# A nanobody against a bacterial YCII-related protein

A lysine on one of the target's helices offers a binder two kinds of chemistry in a single side chain: a long hydrocarbon stem and a positively charged tip. Around it lies a mostly helical surface of aliphatic residues, tyrosines and glutamates. The target is a bacterial YCII-related domain-containing protein, possibly just one domain of it, and the binder is a nanobody of 119 residues.

Target sequence: MFIFVLTYQKPLSEVEKYLGMHRTYLDINYKEGYFIASGRQDPRTGGVILCRAATKELALEIMKADPFYINKVATYDIIEFLPTKYADGFDRFI

Starting nanobody: QVQLVESGGGLVQAGGSLRLSCAASGYTSSITFEGWYRQAPGKERELVAGIFLRFGTAYYADSVKGRFTISRDNAKNTVYLQMNSLKPEDTAVYYCAAFRGGSDDEWYWGQGTQVTVSS

Backbone model:
Amino acid sequence: MFIFVLTYQKPLSEVEKYLGMHRTYLDINYKEGYFIASGRQDPRTGGVILCRAATKELALEIMKADPFYINKVATYDIIEFLPTKYADGFDRFI
Amino acid sequence: QVQLVESGGGLVQAGGSLRLSCAASGYTSSITFEGWYRQAPGKERELVAGIFLRFGTAYYADSVKGRFTISRDNAKNTVYLQMNSLKPEDTAVYYCAAFRGGSDDEWYWGQGTQVTVSS
């Protein structure tokens, strides 16, 4: 399971130019079952995406398809972890 | 070795349509994204539409959503941009781009094709 931590590299005015495409990217990956949750950081310095993929290679391919990454609007840090404790119902994402 | 060649640009009246083509050669299996970018005089280049090749999934800028359609002919290794309901603000040089994801990132760009929309 993967955590994508996005950090904006452009002013928020530039980020907003790509926000519609980024939201479409999120919607597609939710539909495909790769994304579990996502949200804006507070303060608004970036975002966080919780992703499941069978391999790190697949997770990297998914990450690099983000319009924010492609257009250098944001950089990504990737954290891989194995969920060993979780709330009831979360097991459907493992 | 990767080469992208755009065609189909031209002059069209507002409300009209154009279809851009991008013929690709020299691709490897590591190409993960194809897109159309545009640049108007004095403006920064912007992403218009793209395809994530693993799933054939399309992305669109809000300014073109519902008017433009990106598609791919896998047999011809060709990407298309169908542009409908064209507006003067769509006037730009349109570039085809391909992205190689993996251990080393690499971008490939076409030469560009001019689209001019007159009122």

Every structure here was computed, and every verdict on binding was drawn from those models without any measurement. Residues are numbered sequentially along each chain, not by an antibody scheme. All changes were made in the nanobody, and each mutant was built on the current lead and compared with it. The starting design, the first lead, could not be placed on the target with confidence.

## The CDR3 and CDR2 loops

G101D, in CDR3, was predicted to impair binding. It replaced a flexible glycine with a short acidic side chain. Neither version settled into a reliable position on the target, so there were no contacts to explain the result, and the change was dropped.

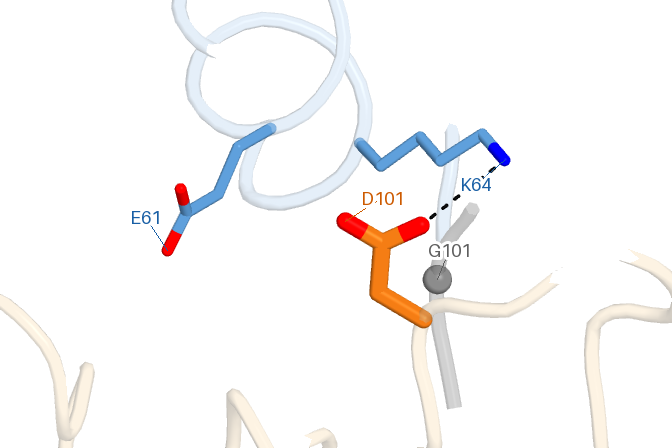
G101D near the target's Glu61 and Lys64, with the old side chain in gray, the new one in orange and target residues in blue, as in all the close-ups. The close-ups each come from a single predicted structure, whose polar contacts are dashed; the description keeps to bonds found in a majority of the models.

With A58I/G102N, computed binding went down. The mutant added a branched hydrophobic group to CDR2 and an amide to CDR3, but its placement remained uncertain. The loss could not be assigned to either change, and neither was kept.

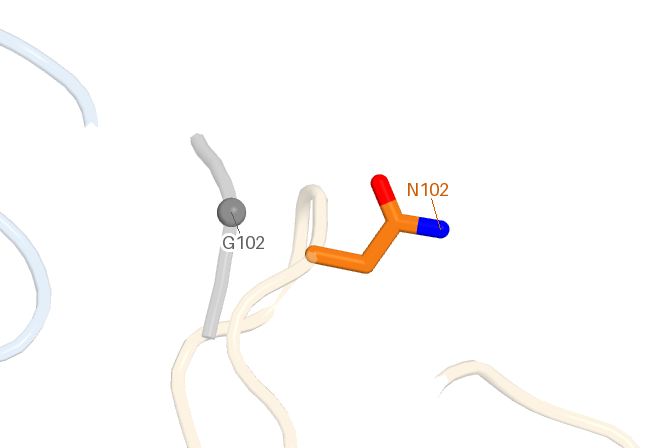
G102N, with the old binder laid onto the new pose and no target residue close enough to be drawn.

F55W, in CDR2, was expected to hurt. Tryptophan kept the position aromatic while adding bulk and a hydrogen-bond donor. Again the models gave no trustworthy complex from which to read a cause, and the starting design remained the current lead.

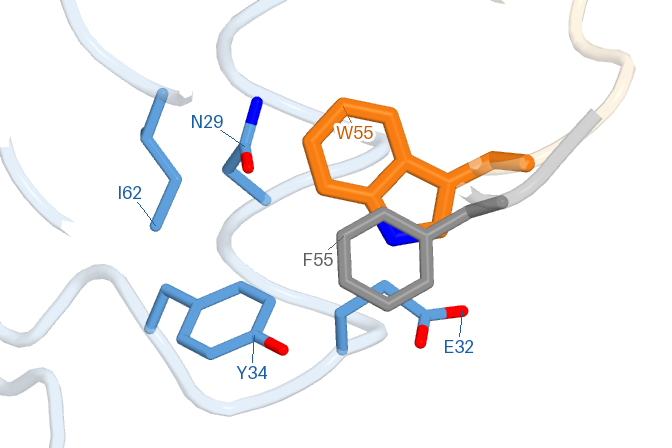
F55W with the target's Asn29, Glu32, Tyr34 and Ile62.

## CDR1 and the helix carrying Lys64

T32I/T57A was predicted to improve binding. The nanobody now took up a defined position, with its Ile32, in CDR1, against the target's Lys64 and its Ala57, in CDR2, against the target's Ile28. Both changes removed a threonine hydroxyl, which is costly to bury without a hydrogen-bond partner. Plain hydrocarbon probably suited the lysine's stem and the isoleucine better, though this mutant could not show how much each change contributed. It became the current lead.

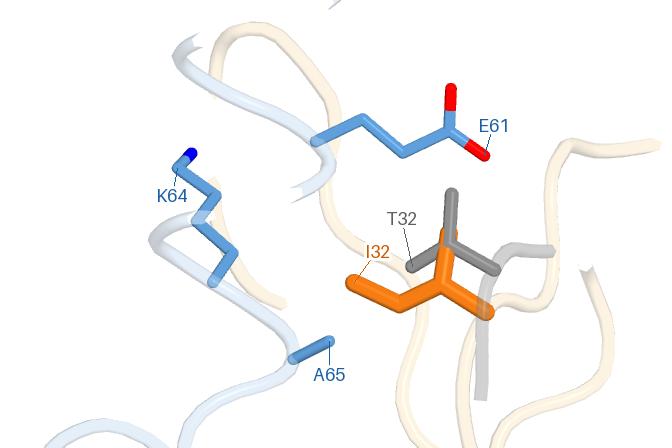
T32I with the target's Glu61, Lys64 and Ala65.

Computed binding rose sharply with F33V, the next position along CDR1. The nanobody's Phe33 had touched only the target's Ile70, whereas the smaller valine reached both Ile70 and Ala65. Its neighbour Ile32 gained the target's Glu61 and Ala65, and Phe52 in CDR2 gained the target's Ile62. In exchange, the nanobody's Leu47 left the target's Tyr18, and its Tyr59 left Tyr25 and Ile28.

A plausible reading is that the phenyl ring had held CDR1 away from the helix, and that valine let the loop sit closer. A smaller side chain can enlarge the contact made by the residues around it. F33V was carried forward.

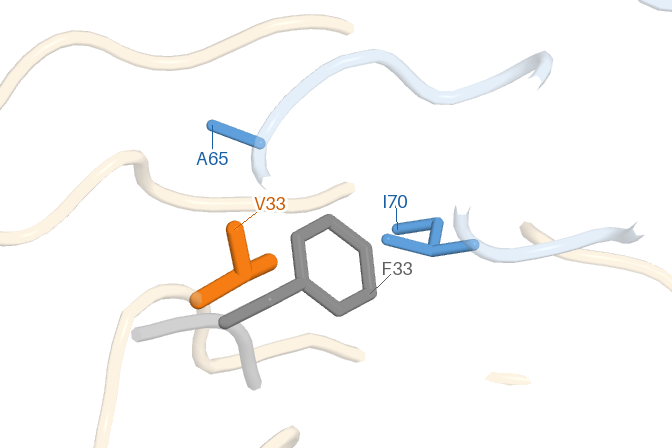
F33V with the target's Ala65 and Ile70.

## CDR2 and the adjoining CDR1 surface

L53T, in CDR2, was expected to hurt. Neither leucine nor threonine made a lasting contact with the target, so the effect was presumably indirect. The nanobody's adjacent Phe52 shifted from the target's Ile62 toward Tyr25 and Ile28, and its Tyr59 lost a hydrogen bond to the backbone of the target's Ala65. Leucine may have helped to hold the shape of the loop, and it was retained.

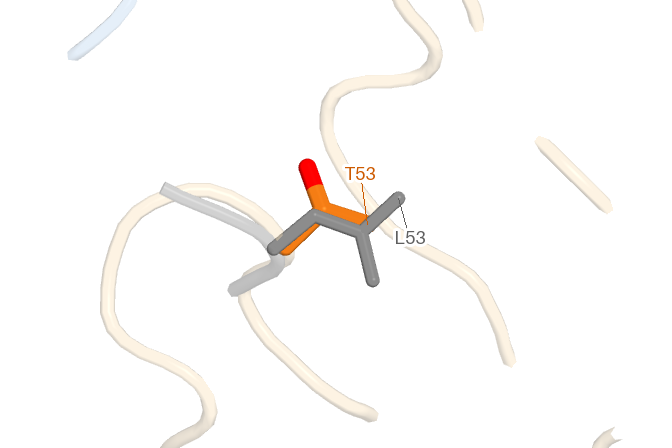
L53T, with no target residue near enough to be drawn.

F52M/R54N, both in CDR2, sent computed binding down. The nanobody's Phe52 had rested on the target's Ile62 and Ala65, while methionine kept Ala65 and traded Ile62 for Tyr25 and Ile28. Its Arg54 had lain along the target's Leu58 and Glu61 and formed a salt bridge with the glutamate, but the short, neutral asparagine held no regular contact.

Elsewhere, the nanobody's Leu47 regained the target's Tyr18, while both Ile32 and the Tyr59 hydroxyl lost their hold on the target's Ala65. The missing salt bridge was a reasonable suspect, but the two changes were not separated. Both were discarded.

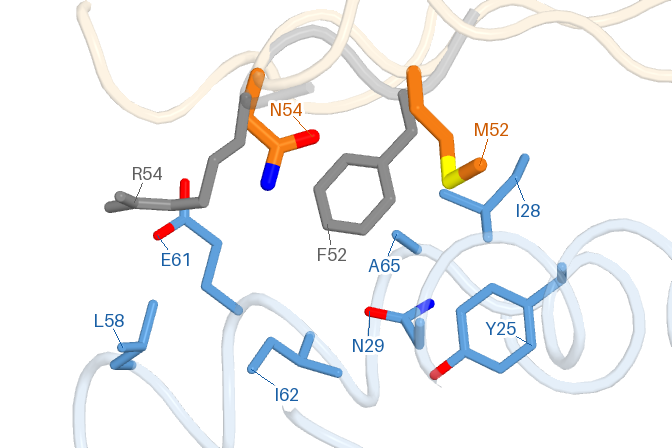
F52M/R54N with the target's Tyr25, Ile28, Asn29, Leu58, Glu61, Ile62 and Ala65.

F55M/Y59K, also in CDR2, was predicted to impair binding severely. In the current lead, the nanobody's Phe55 covered the target's Ile28, Glu32 and Tyr34. Its Tyr59 lay against the target's Met21, Thr24 and Pro67, besides hydrogen bonding to the Ala65 backbone. With both rings gone, the nanobody could no longer be positioned reliably.

Flexible chains probably made poor substitutes for two broad, rigid faces, and lysine also brought a charge to a largely nonpolar patch. Either change or both could have been responsible, and the aromatic pair stayed.

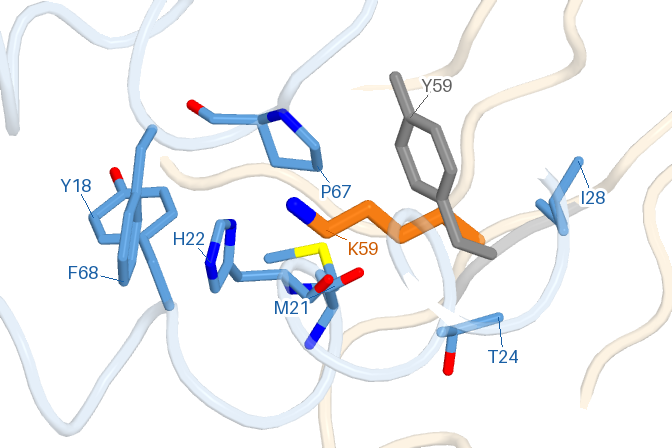
Y59K, with the mutant laid onto the earlier design's pose, beside the target's Tyr18, Met21, His22, Thr24, Ile28, Pro67 and Phe68.

I32A, back in CDR1, brought a large fall in computed binding. Isoleucine had spanned the target's Glu61, Lys64 and Ala65, whereas alanine only grazed Lys64. CDR2 shifted as well: Phe52 moved from the target's Ile62 to Ile28, Arg54 lost its close fit against Glu61, and Tyr59 lost its bond to Ala65. The nanobody's Leu47 picked up the target's Tyr18, evidently without making up the difference.

This single change showed that Ile32 mattered in its own right, and the current lead kept it. Since alanine is also nonpolar, the position seemed to need enough bulk to reach across the helix surface.

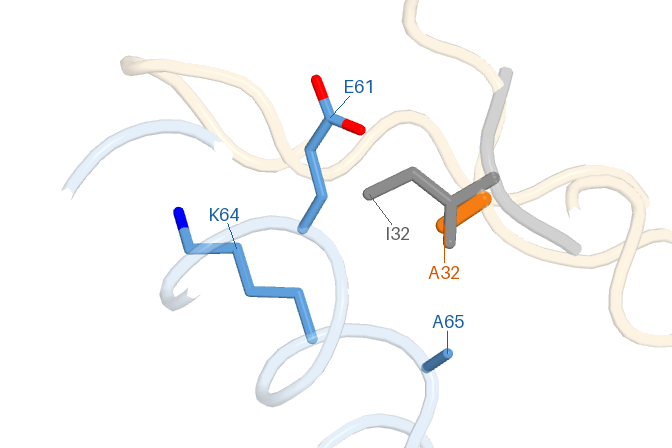
I32A with the target's Glu61, Lys64 and Ala65.

## CDR3 around Lys64 and Ile70

G101S left computed binding essentially unchanged. The nanobody's Gly101 had hydrogen bonded through its backbone to the target's Lys64, and serine only brushed that residue. Meanwhile the nanobody's Asp105 gained contact with the same lysine, which may have offset the loss. Glycine stayed.

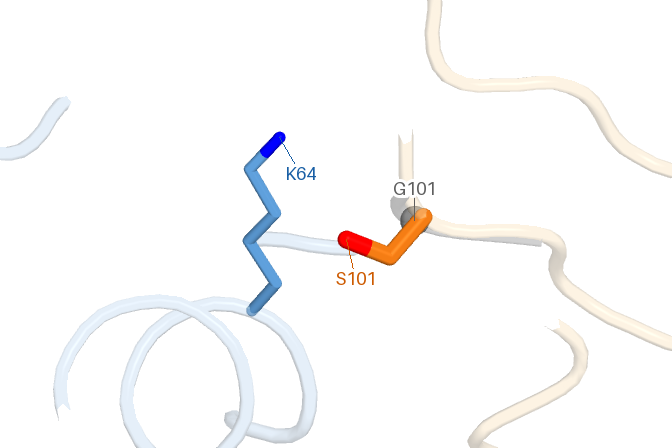
G101S beside the target's Lys64.

G102E was expected neither to help nor to hurt. The nanobody's Gly102 had also made a backbone hydrogen bond to the target's Lys64, and glutamate kept only a glancing contact. An acid near a lysine might look promising, but no salt bridge formed, and the change was not adopted.

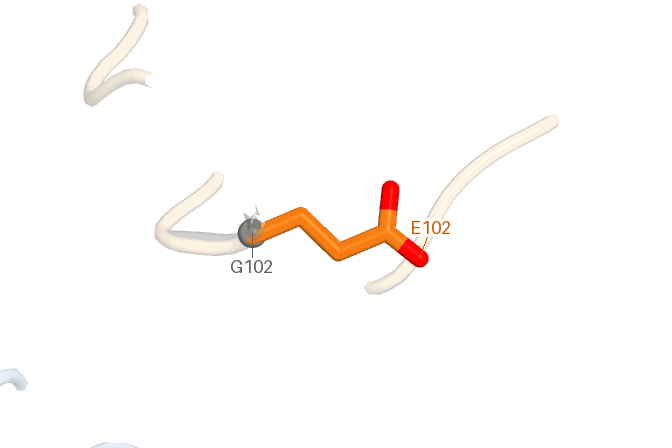
G102E, with no target residue within drawing distance.

The shorter acid, G102D, made no appreciable difference to predicted binding either. Aspartate preserved the backbone bond to the target's Lys64 but added no salt bridge. The two acids fared alike with and without that bond, suggesting that it carried little weight by itself. The current lead kept Gly102.

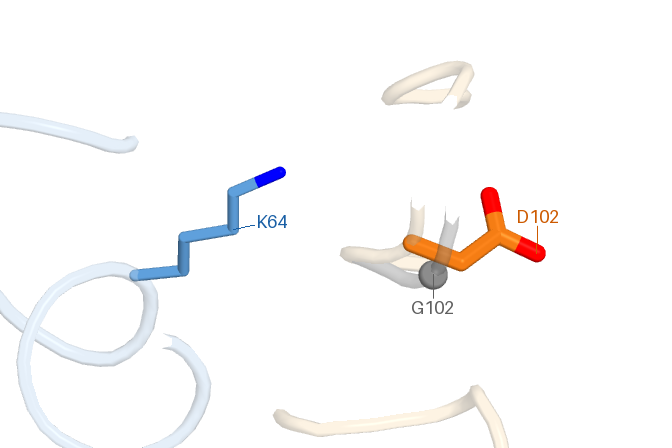
G102D beside the target's Lys64.

D104R/W107M was predicted to improve binding. The nanobody's position 104 had no persistent target contact as either aspartate or arginine. Its Trp107 had leaned on the target's Ile70, which methionine scarcely reached, and its Tyr59 lost the hydrogen bond to the target's Ala65.

The contacts did not explain this gain. A shift in overall charge or in the shape of CDR3 was possible, but neither change was tested alone. The result did show that the Tyr59 bond could be lost in a design that fared better. Both changes entered the current lead.

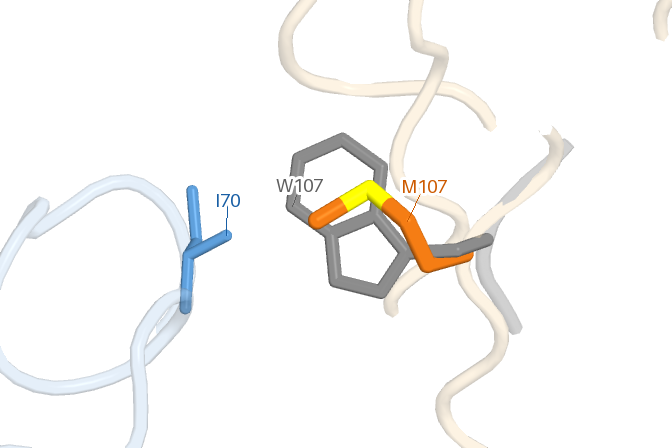
W107M beside the target's Ile70.

G101S, tried again on this new background, once more left computed binding about level. The backbone bond to the target's Lys64 gave way to a light touch, and this time the nanobody's Phe99 also lost contact with the lysine. Serine appeared tolerable but offered no advantage, so glycine was retained.

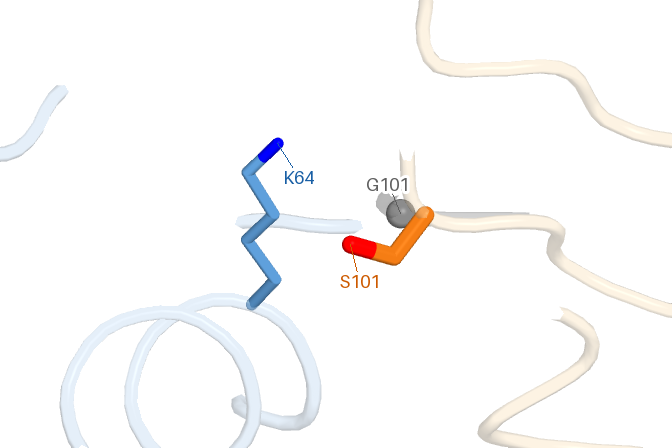
G101S on the D104R/W107M background, beside the target's Lys64.

## CDR2 near Ile28 and Glu61

With F52I, computed binding went up. In the current lead, the nanobody's Phe52 touched only the target's Ala65, whereas isoleucine bridged Ala65 and Ile28. The nanobody's Arg54 fitted less closely against the target's Glu61 but kept the salt bridge.

A compact, branched side chain probably suited the space between these two helices. Reaching the target's Ile28 was unlikely to be the whole explanation, since position 52 had also touched it in mutants that fared worse. F52I was carried forward.

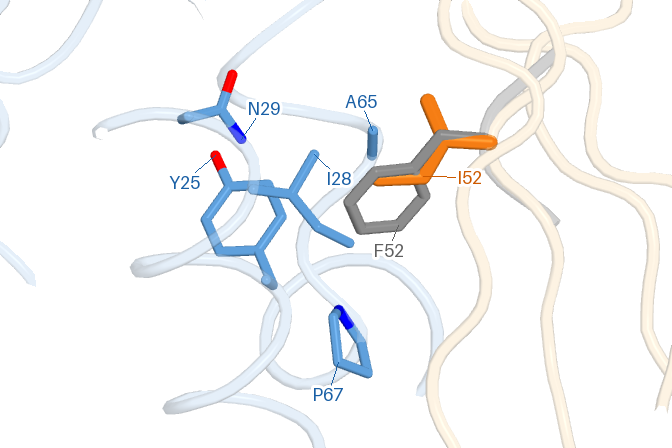
F52I with the target's Tyr25, Ile28, Asn29, Ala65 and Pro67.

R54E was expected to hurt. The nanobody's arginine had lain against the target's Leu58 and paired with Glu61. Glutamate gave up both interactions and placed a negative charge close to that same acid. Repulsion in place of attraction was the likely cause, in keeping with the earlier decline when asparagine occupied this position. Arg54 stayed.

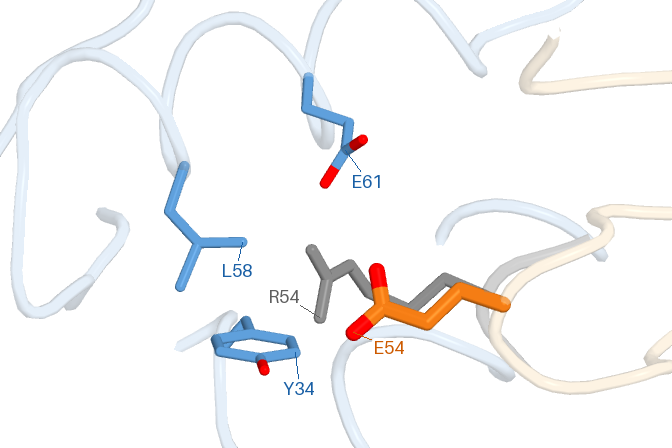
R54E with the target's Tyr34, Leu58 and Glu61.

## The interface as a whole

The best design overall carried T32I/F33V/F52I/T57A/D104R/W107M. Its predicted binding was far better than that of the start, and its interface was modelled with confidence.

Final nanobody: QVQLVESGGGLVQAGGSLRLSCAASGYTSSIIVEGWYRQAPGKERELVAGIILRFGAAYYADSVKGRFTISRDNAKNTVYLQMNSLKPEDTAVYYCAAFRGGSRDEMYWGQGTQVTVSS

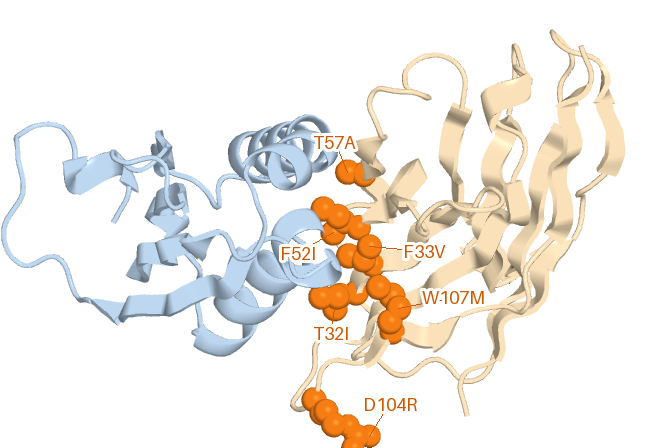
The whole final complex, with the target in pale blue, the nanobody in pale orange and the side chains that differ from the start as orange spheres.

The predictions favored branched aliphatic side chains at the centre of the interface. The nanobody's Ile32 lay on the target's Glu61 and Lys64, its Val33 on Ala65 and Ile70, and its Ile52 between Ile28 and Ala65. Beside them, the models favored a positive Arg54 facing the target's Glu61, and the aromatic pair Phe55 and Tyr59 over the target's Ile28 and Met21 patches. The nanobody's small Ala57 also met Ile28, though its contribution was never isolated.

CDR3 surrounded the target's Lys64 with Phe99, the backbones of Gly101 and Gly102, and a salt bridge from Asp105, which also hydrogen bonded to the target's Tyr69. In the framework, Tyr37 bonded to the target's Asn71, Leu47 met Tyr18 and Met21, and Ala61 touched Met21. The nanobody's Glu44 remained near the target's like-charged Glu14. These framework residues, like Phe99 and Asp105, were never varied.

The predictions argued against shrinking nanobody position 32 to alanine, placing phenylalanine at 33 or 52, swapping Leu53 for threonine, putting an acid at 54, or removing the rings at 55 and 59 together. Extra acids at 102 brought no computed gain. Above all, they favored closely fitting hydrophobic side chains along the target's helices, with complementary charge at Glu61.